Client: What stands out at the site on this biotin/lipoyl-binding protein from Erysipelotrichia?

Consultant: A loop lysine directly after a methionine, the position that typically carries biotin in this family.

Client: The target sequence is: MKIYKIKVNGKTYRVELESIEQVSTVPIKEKRKEEPKKILSDEGGKRVVSPIQGQISNIKVKVGNKVKKGDVLLIIEAMKLENEIVSSFDGEVAQILVTKGQNVKANEPVVIIE

The starting minibinder is: SIIDLLDDIKDELEKNPPKSKVALEFLRGNAEKKYEKEVKKLSGGERKKAEAKFKALMKAFNELIRRA

A model of the two together, with the target as the first chain:
Amino acid sequence: MKIYKIKVNGKTYRVELESIEQVSTVPIKEKRKEEPKKILSDEGGKRVVSPIQGQISNIKVKVGNKVKKGDVLLIIEAMKLENEIVSSFDGEVAQILVTKGQNVKANEPVVIIE
Amino acid sequence: SIIDLLDDIKDELEKNPPKSKVALEFLRGNAEKKYEKEVKKLSGGERKKAEAKFKALMKAFNELIRRA
Repeated sequence: MKIYKIKVNGKTYRVELESIEQVSTVPIKEKRKEEPKKILSDEGGKRVVSPIQGQISNIKVKVGNKVKKGDVLLIIEAMKLENEIVSSFDGEVAQILVTKGQNVKANEPVVIIE
Repeated sequence: SIIDLLDDIKDELEKNPPKSKVALEFLRGNAEKKYEKEVKKLSGGERKKAEAKFKALMKAFNELIRRA
């Protein structure tokens, strides 16, 4: 027989449990969190990369938008300049890999077009 | 001001130059565009000062591109 102490609002209570032994079905706290996906997606995606290191100032597209070569996808601030990053491909925006305010490195992928 | 911006860009370029020719050419082009847009707003001594600063900045870019 086991006695548990439970604290509620600063008060401690003793609780005597009658019997319970077969409750071992709780595996650890299974805490599987659904991971946000961090996947290396290479299936059918064409990567638009930043040619420069900088900070994302504005993102002009959303997932699902259709784009053509030369369409502005986002703006990166670097060296006090606003630098437009355009699509190198016709297609649909499949994934946006960056967010406003994020710092990116040269050659870092920023958008995937399918 | 465009004069202060050109100084800031040159200082940043000298302190932390991109190593890629592609990055340098991309940034040089954008600096040229910004300068052309802003210099139209200036006249007299300020325009002449801005032109000198711009030429110095282009020289810095071109030297880095040559080395890249």

Consultant: That lysine is target K80. Binder helix 1 and the following loop lie against target M79, K80 and L81, while helix 2 meets P51, I52, M79, L81, N83 and I85. All structures and binding changes here are computational predictions, with nothing measured in a lab.

Client: With that as the baseline, what does F26Y in binder helix 2 do?

Consultant: Predicted binding is unchanged. F26 rests on target P51, I52, N83 and I85. Tyrosine loses I85 but hydrogen-bonds to the E84 backbone, apparently an even trade. The baseline stays.

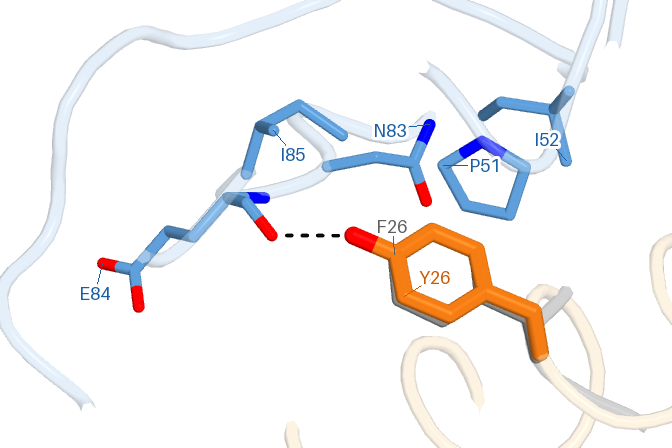
F26Y near target P51, I52, N83, E84 and I85, with the old side chain gray, the new one orange and target residues blue. Throughout, dashed lines are the polar contacts of just the one model drawn; the discussion ignores those that don't recur across predictions.

Client: What about D8E+F26W?

Consultant: The predicted effect is neutral, so neither is kept. Binder position 8, in helix 1, only grazes target K80 with either acid. Tryptophan covers the same residues as phenylalanine, suggesting that this largely nonpolar patch accepts various rings.

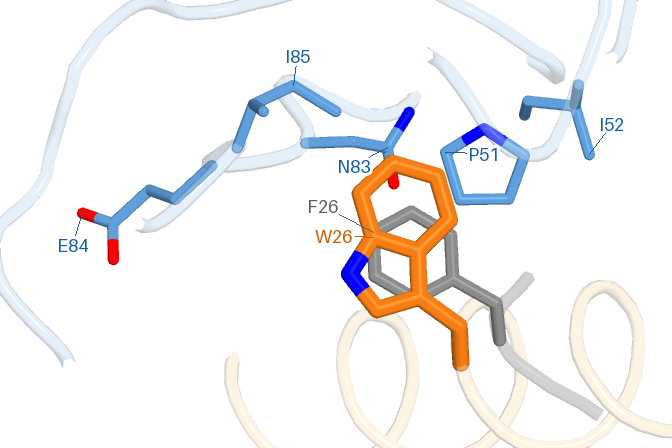
F26W beside target P51, I52, N83, E84 and I85.

Client: And F26S?

Consultant: Predicted affinity is lower, and F26 stays. Serine hardly reaches target P51, I52 and N83, and loses I85. Binder D8 gains a salt bridge with K80 and A23 settles on I52, but these seemingly cannot make up for the ring.

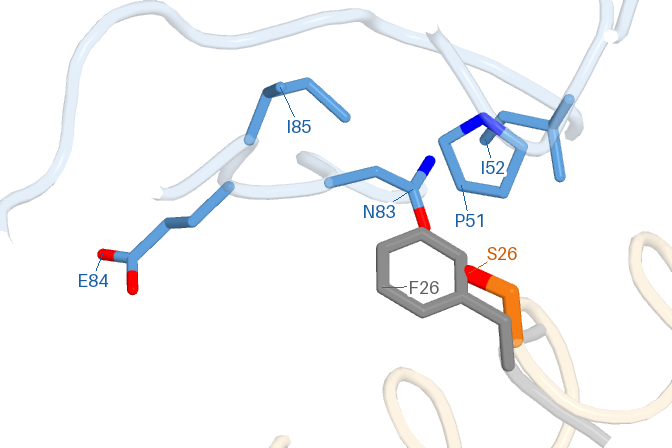
F26S beside target P51, I52, N83, E84 and I85.

Client: How does L13W+A23L fare?

Consultant: The predicted effect is strongly negative, and the pair is dropped. In the baseline, L13 in helix 1 lies on target M79, and A23 in helix 2 skims P51 and I52. The new design has no reliable placement. Crowding is plausible, but either replacement could be responsible.

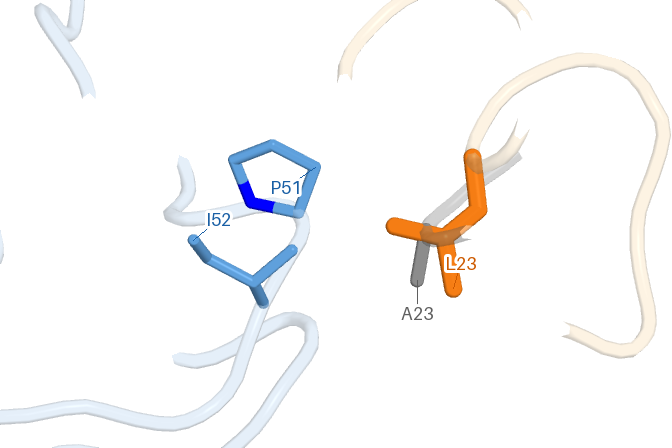
A23L with target P51 and I52.

Client: What happens with F26K?

Consultant: Predicted binding is reduced, so the baseline holds. Lysine keeps target P51 and I52 but loses N83 and I85. A flexible, charged chain probably covers this patch less well than a broad ring.

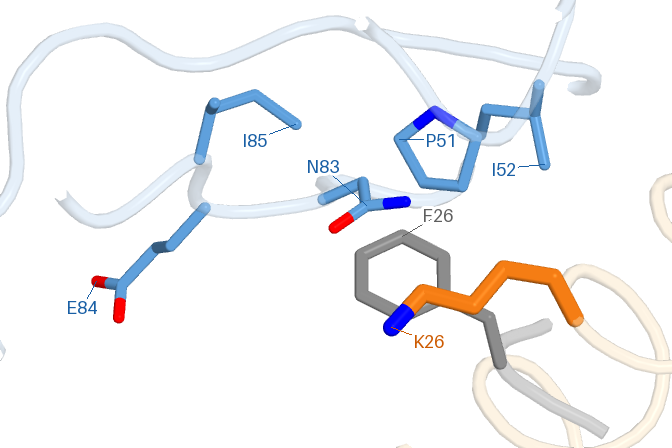
F26K beside target P51, I52, N83, E84 and I85.

Client: And V22L, early in helix 2?

Consultant: Predicted affinity is about the same, and valine stays. It only brushes target P51, and leucine makes no lasting contact, so this position appears peripheral.

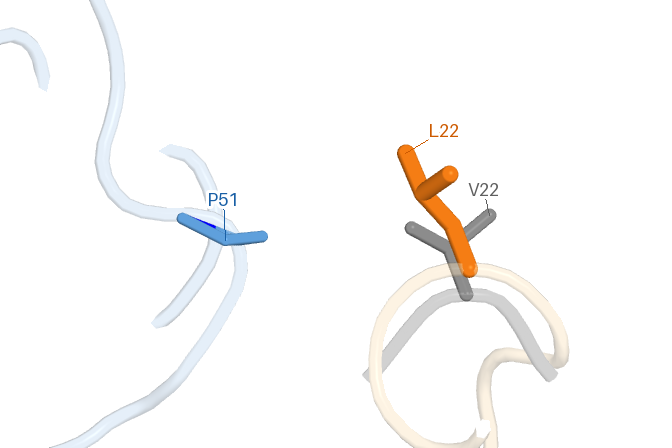
V22L with target P51.

Client: What does L27I do in that helix?

Consultant: Predicted binding is improved, making this the new baseline. Both isomers sit on target I52 and M79, while binder N30 shifts its hydrogen bond from N83 to the E84 backbone. Branching nearer the backbone may subtly reseat the helix, though the contacts don't establish the cause.

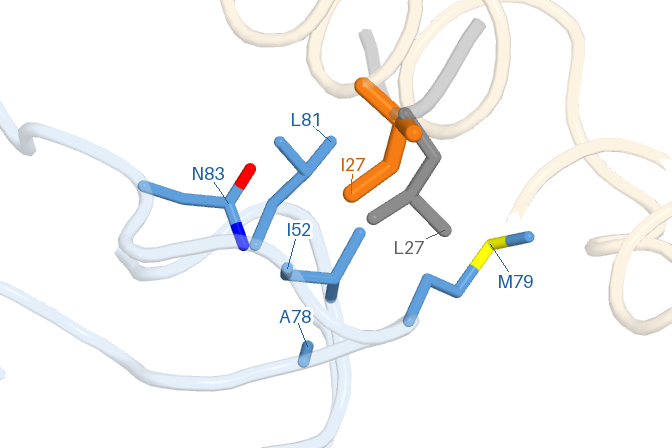
L27I among target I52, A78, M79, L81 and N83.

Client: How about N30L+K34S, further along helix 2?

Consultant: Predicted affinity is far lower, so both are discarded. N30 touches target N83 and bonds to the E84 backbone, while K34 leans on L81. Leucine's side chain cannot hydrogen-bond and serine is much shorter than lysine. Either loss might matter, but the binder's placement becomes too uncertain to tell.

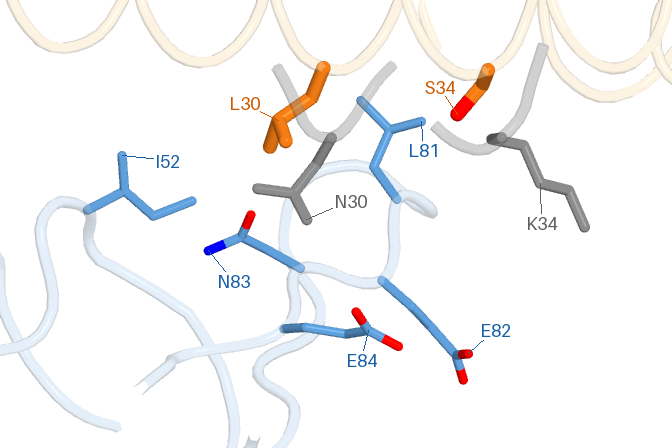
N30L+K34S near target I52, L81, E82, N83 and E84.

Client: And A23I+N30Y?

Consultant: Predicted binding is sharply reduced, and the baseline stands. Both replacements add bulk facing the target, by P51 and I52 and by N83 and E84 respectively. No dependable pose emerges, perhaps because helix 2 can no longer approach closely.

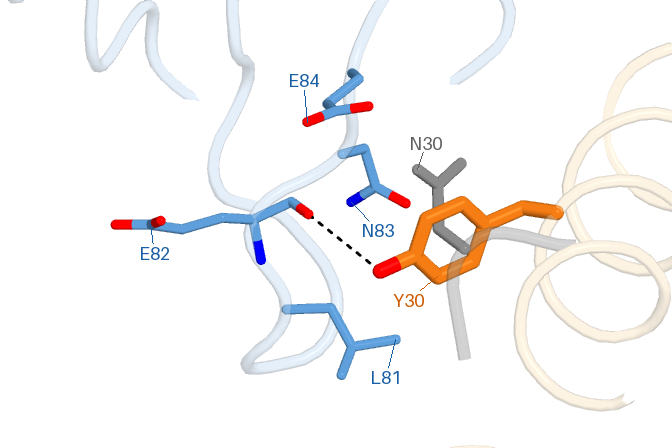
N30Y near target L81, E82, N83 and E84.

Client: What about K15R+K48R?

Consultant: There is no real predicted effect, and neither is retained. These positions, in helices 1 and 3, keep their positive charge and make no stable target contact before or after.

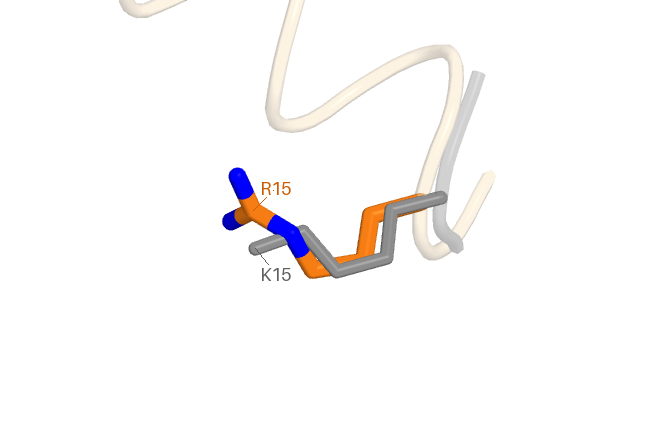
K15R, with no target residue close enough to draw.

Client: What comes of I27Y?

Consultant: The predicted effect is positive, and Y27 joins the baseline. Tyrosine keeps target I52 and M79 and extends to A78, L81 and N83, although binder K34 loses touch with L81. The ring probably fills space that isoleucine leaves open.

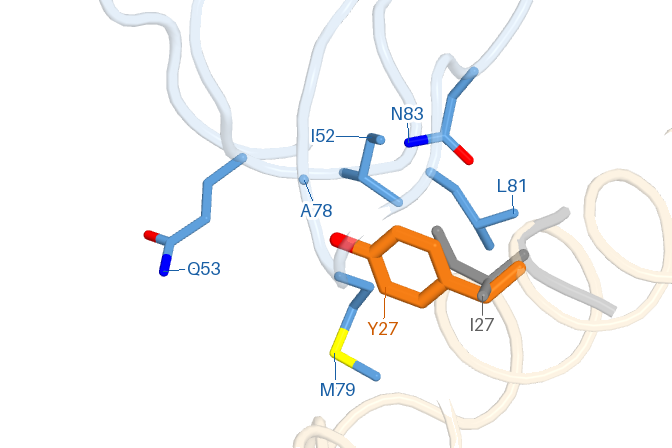
I27Y among target I52, Q53, A78, M79, L81 and N83.

Client: And A23L+A31L, both in helix 2?

Consultant: Predicted affinity is much lower, so the alanines remain. A23 lies near target P51 and I52, and A31 rests against L81. With leucines, the binder finds no trustworthy position. Small residues may permit a close fit, though the pair hides which one matters.

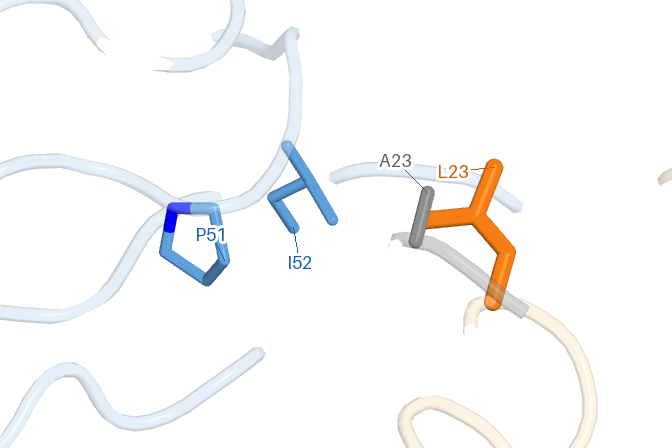
A23L with target P51 and I52.

Client: How does K41Y+K48R do?

Consultant: Predicted binding is essentially unchanged, as is the baseline. Neither position 41 in helix 2 nor 48 in helix 3 engages the target with either side chain.

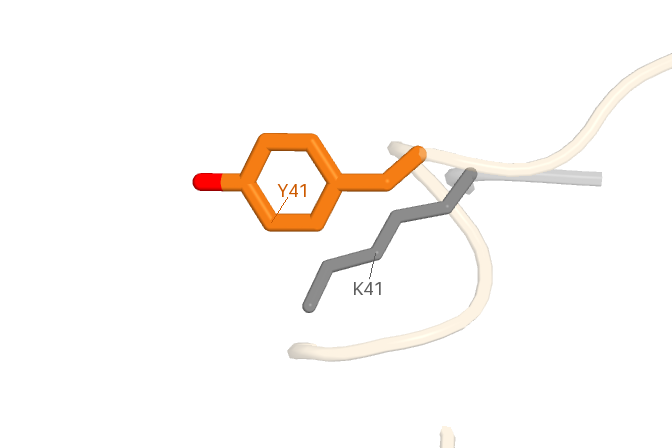
K41Y, with no target residue close enough to draw.

Client: What about N30S+E32R?

Consultant: Predicted affinity is higher, and both enter the baseline. Serine trades asparagine's packing on target N83 and bond to the E84 backbone for a hydrogen bond to N83. Position 32, also in helix 2, has no steady contact either way. A compact polar residue plausibly suits this strand, but the charge reversal could contribute too.

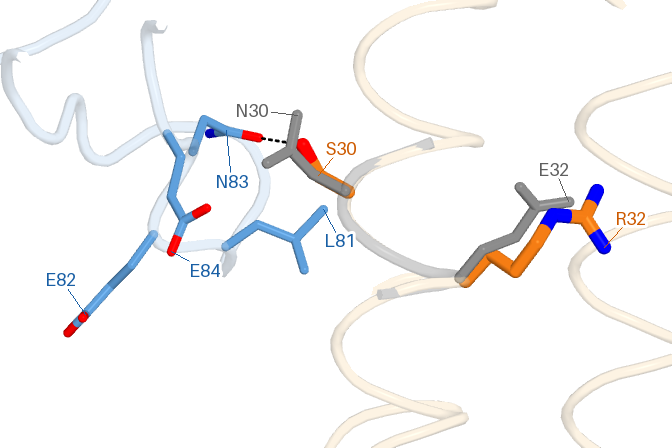
N30S+E32R near target L81, E82, N83 and E84.

Client: And I9K+A31V?

Consultant: The predicted effect is severely negative, and neither carries forward. I9 in helix 1 and A31 both contact target L81. The design loses any well-defined pose, possibly because charge or added bulk disrupts the nonpolar fit around that leucine.

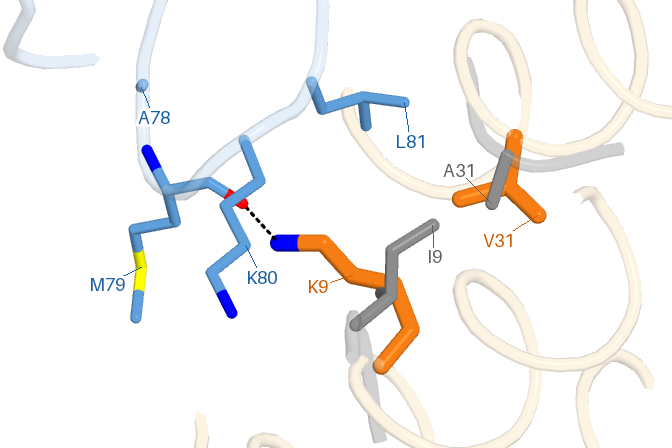
I9K+A31V near target A78, M79, K80 and L81.

Client: What does L13R+A23F give?

Consultant: Predicted binding is reduced, so the baseline is kept. Arginine scarcely meets target M79, where leucine packs, while F23 reaches I52, A78 and M79. Binder L5 and D8 gain K80, and Y27 bonds to the M79 backbone. However, Y27 loses I52 and A78, and I9 loses L81. A large residue can thus fit at 23, but here it may displace the neighboring ring.

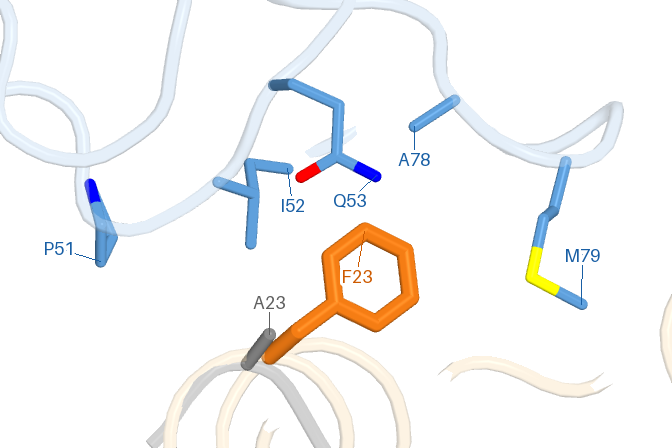
A23F among target P51, I52, Q53, A78 and M79.

Client: And Y27F+K37R?

Consultant: The predicted effect is positive, and this becomes the baseline. Phenylalanine touches target I52, A78, M79 and N83, just as tyrosine does, and position 37 in helix 2 stays out of contact. Shedding the hydroxyl may suit the mostly nonpolar surroundings, but the contacts don't explain the gain or assign it to either replacement.

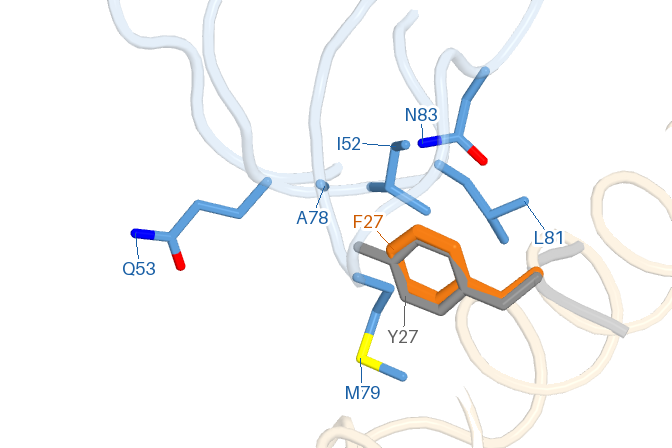
Y27F among target I52, Q53, A78, M79, L81 and N83.

Client: What about K49M?

Consultant: Predicted affinity is unaffected, so lysine stays. Neither side chain at this helix 3 position makes a persistent target contact.

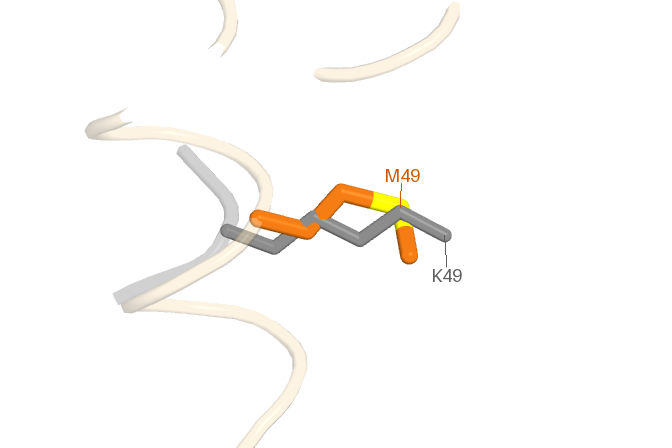
K49M, with no target residue close enough to draw.

Client: Which design is best overall?

Consultant: The one carrying L27F+N30S+E32R+K37R relative to the start. Its predicted binding is greatly improved, and its interface is modelled with confidence: SIIDLLDDIKDELEKNPPKSKVALEFFRGSARKKYEREVKKLSGGERKKAEAKFKALMKAFNELIRRA

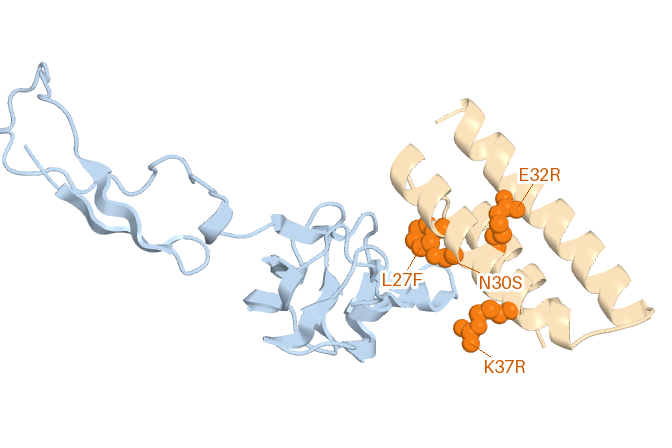
The final complex, with the target pale blue, the binder pale orange and side chains that differ from the start as orange spheres.

Client: So what does this target want from a binder?

Consultant: The predictions favor neighboring aromatic rings. Binder F26 covers target P51, I52, N83 and I85, with tyrosine or tryptophan doing about as well. F27 lies against I52, A78, M79 and N83.

Around them, the best design holds target M79 with binder E12, L13 and P18, and target L81 with nonpolar I9 and small A31. Binder E12 also touches K80. Along the target's strand, binder S30 hydrogen-bonds to N83 and K33 forms a salt bridge with E84.

The predictions argue against serine or lysine at binder position 26. They also discourage bulk at 23, 30 and 31, lysine at 9, and tryptophan or arginine at 13, though that evidence comes only from paired replacements. Designs that alter only 15, 41, 48 or 49, away from the interface, leave predicted binding much as it is.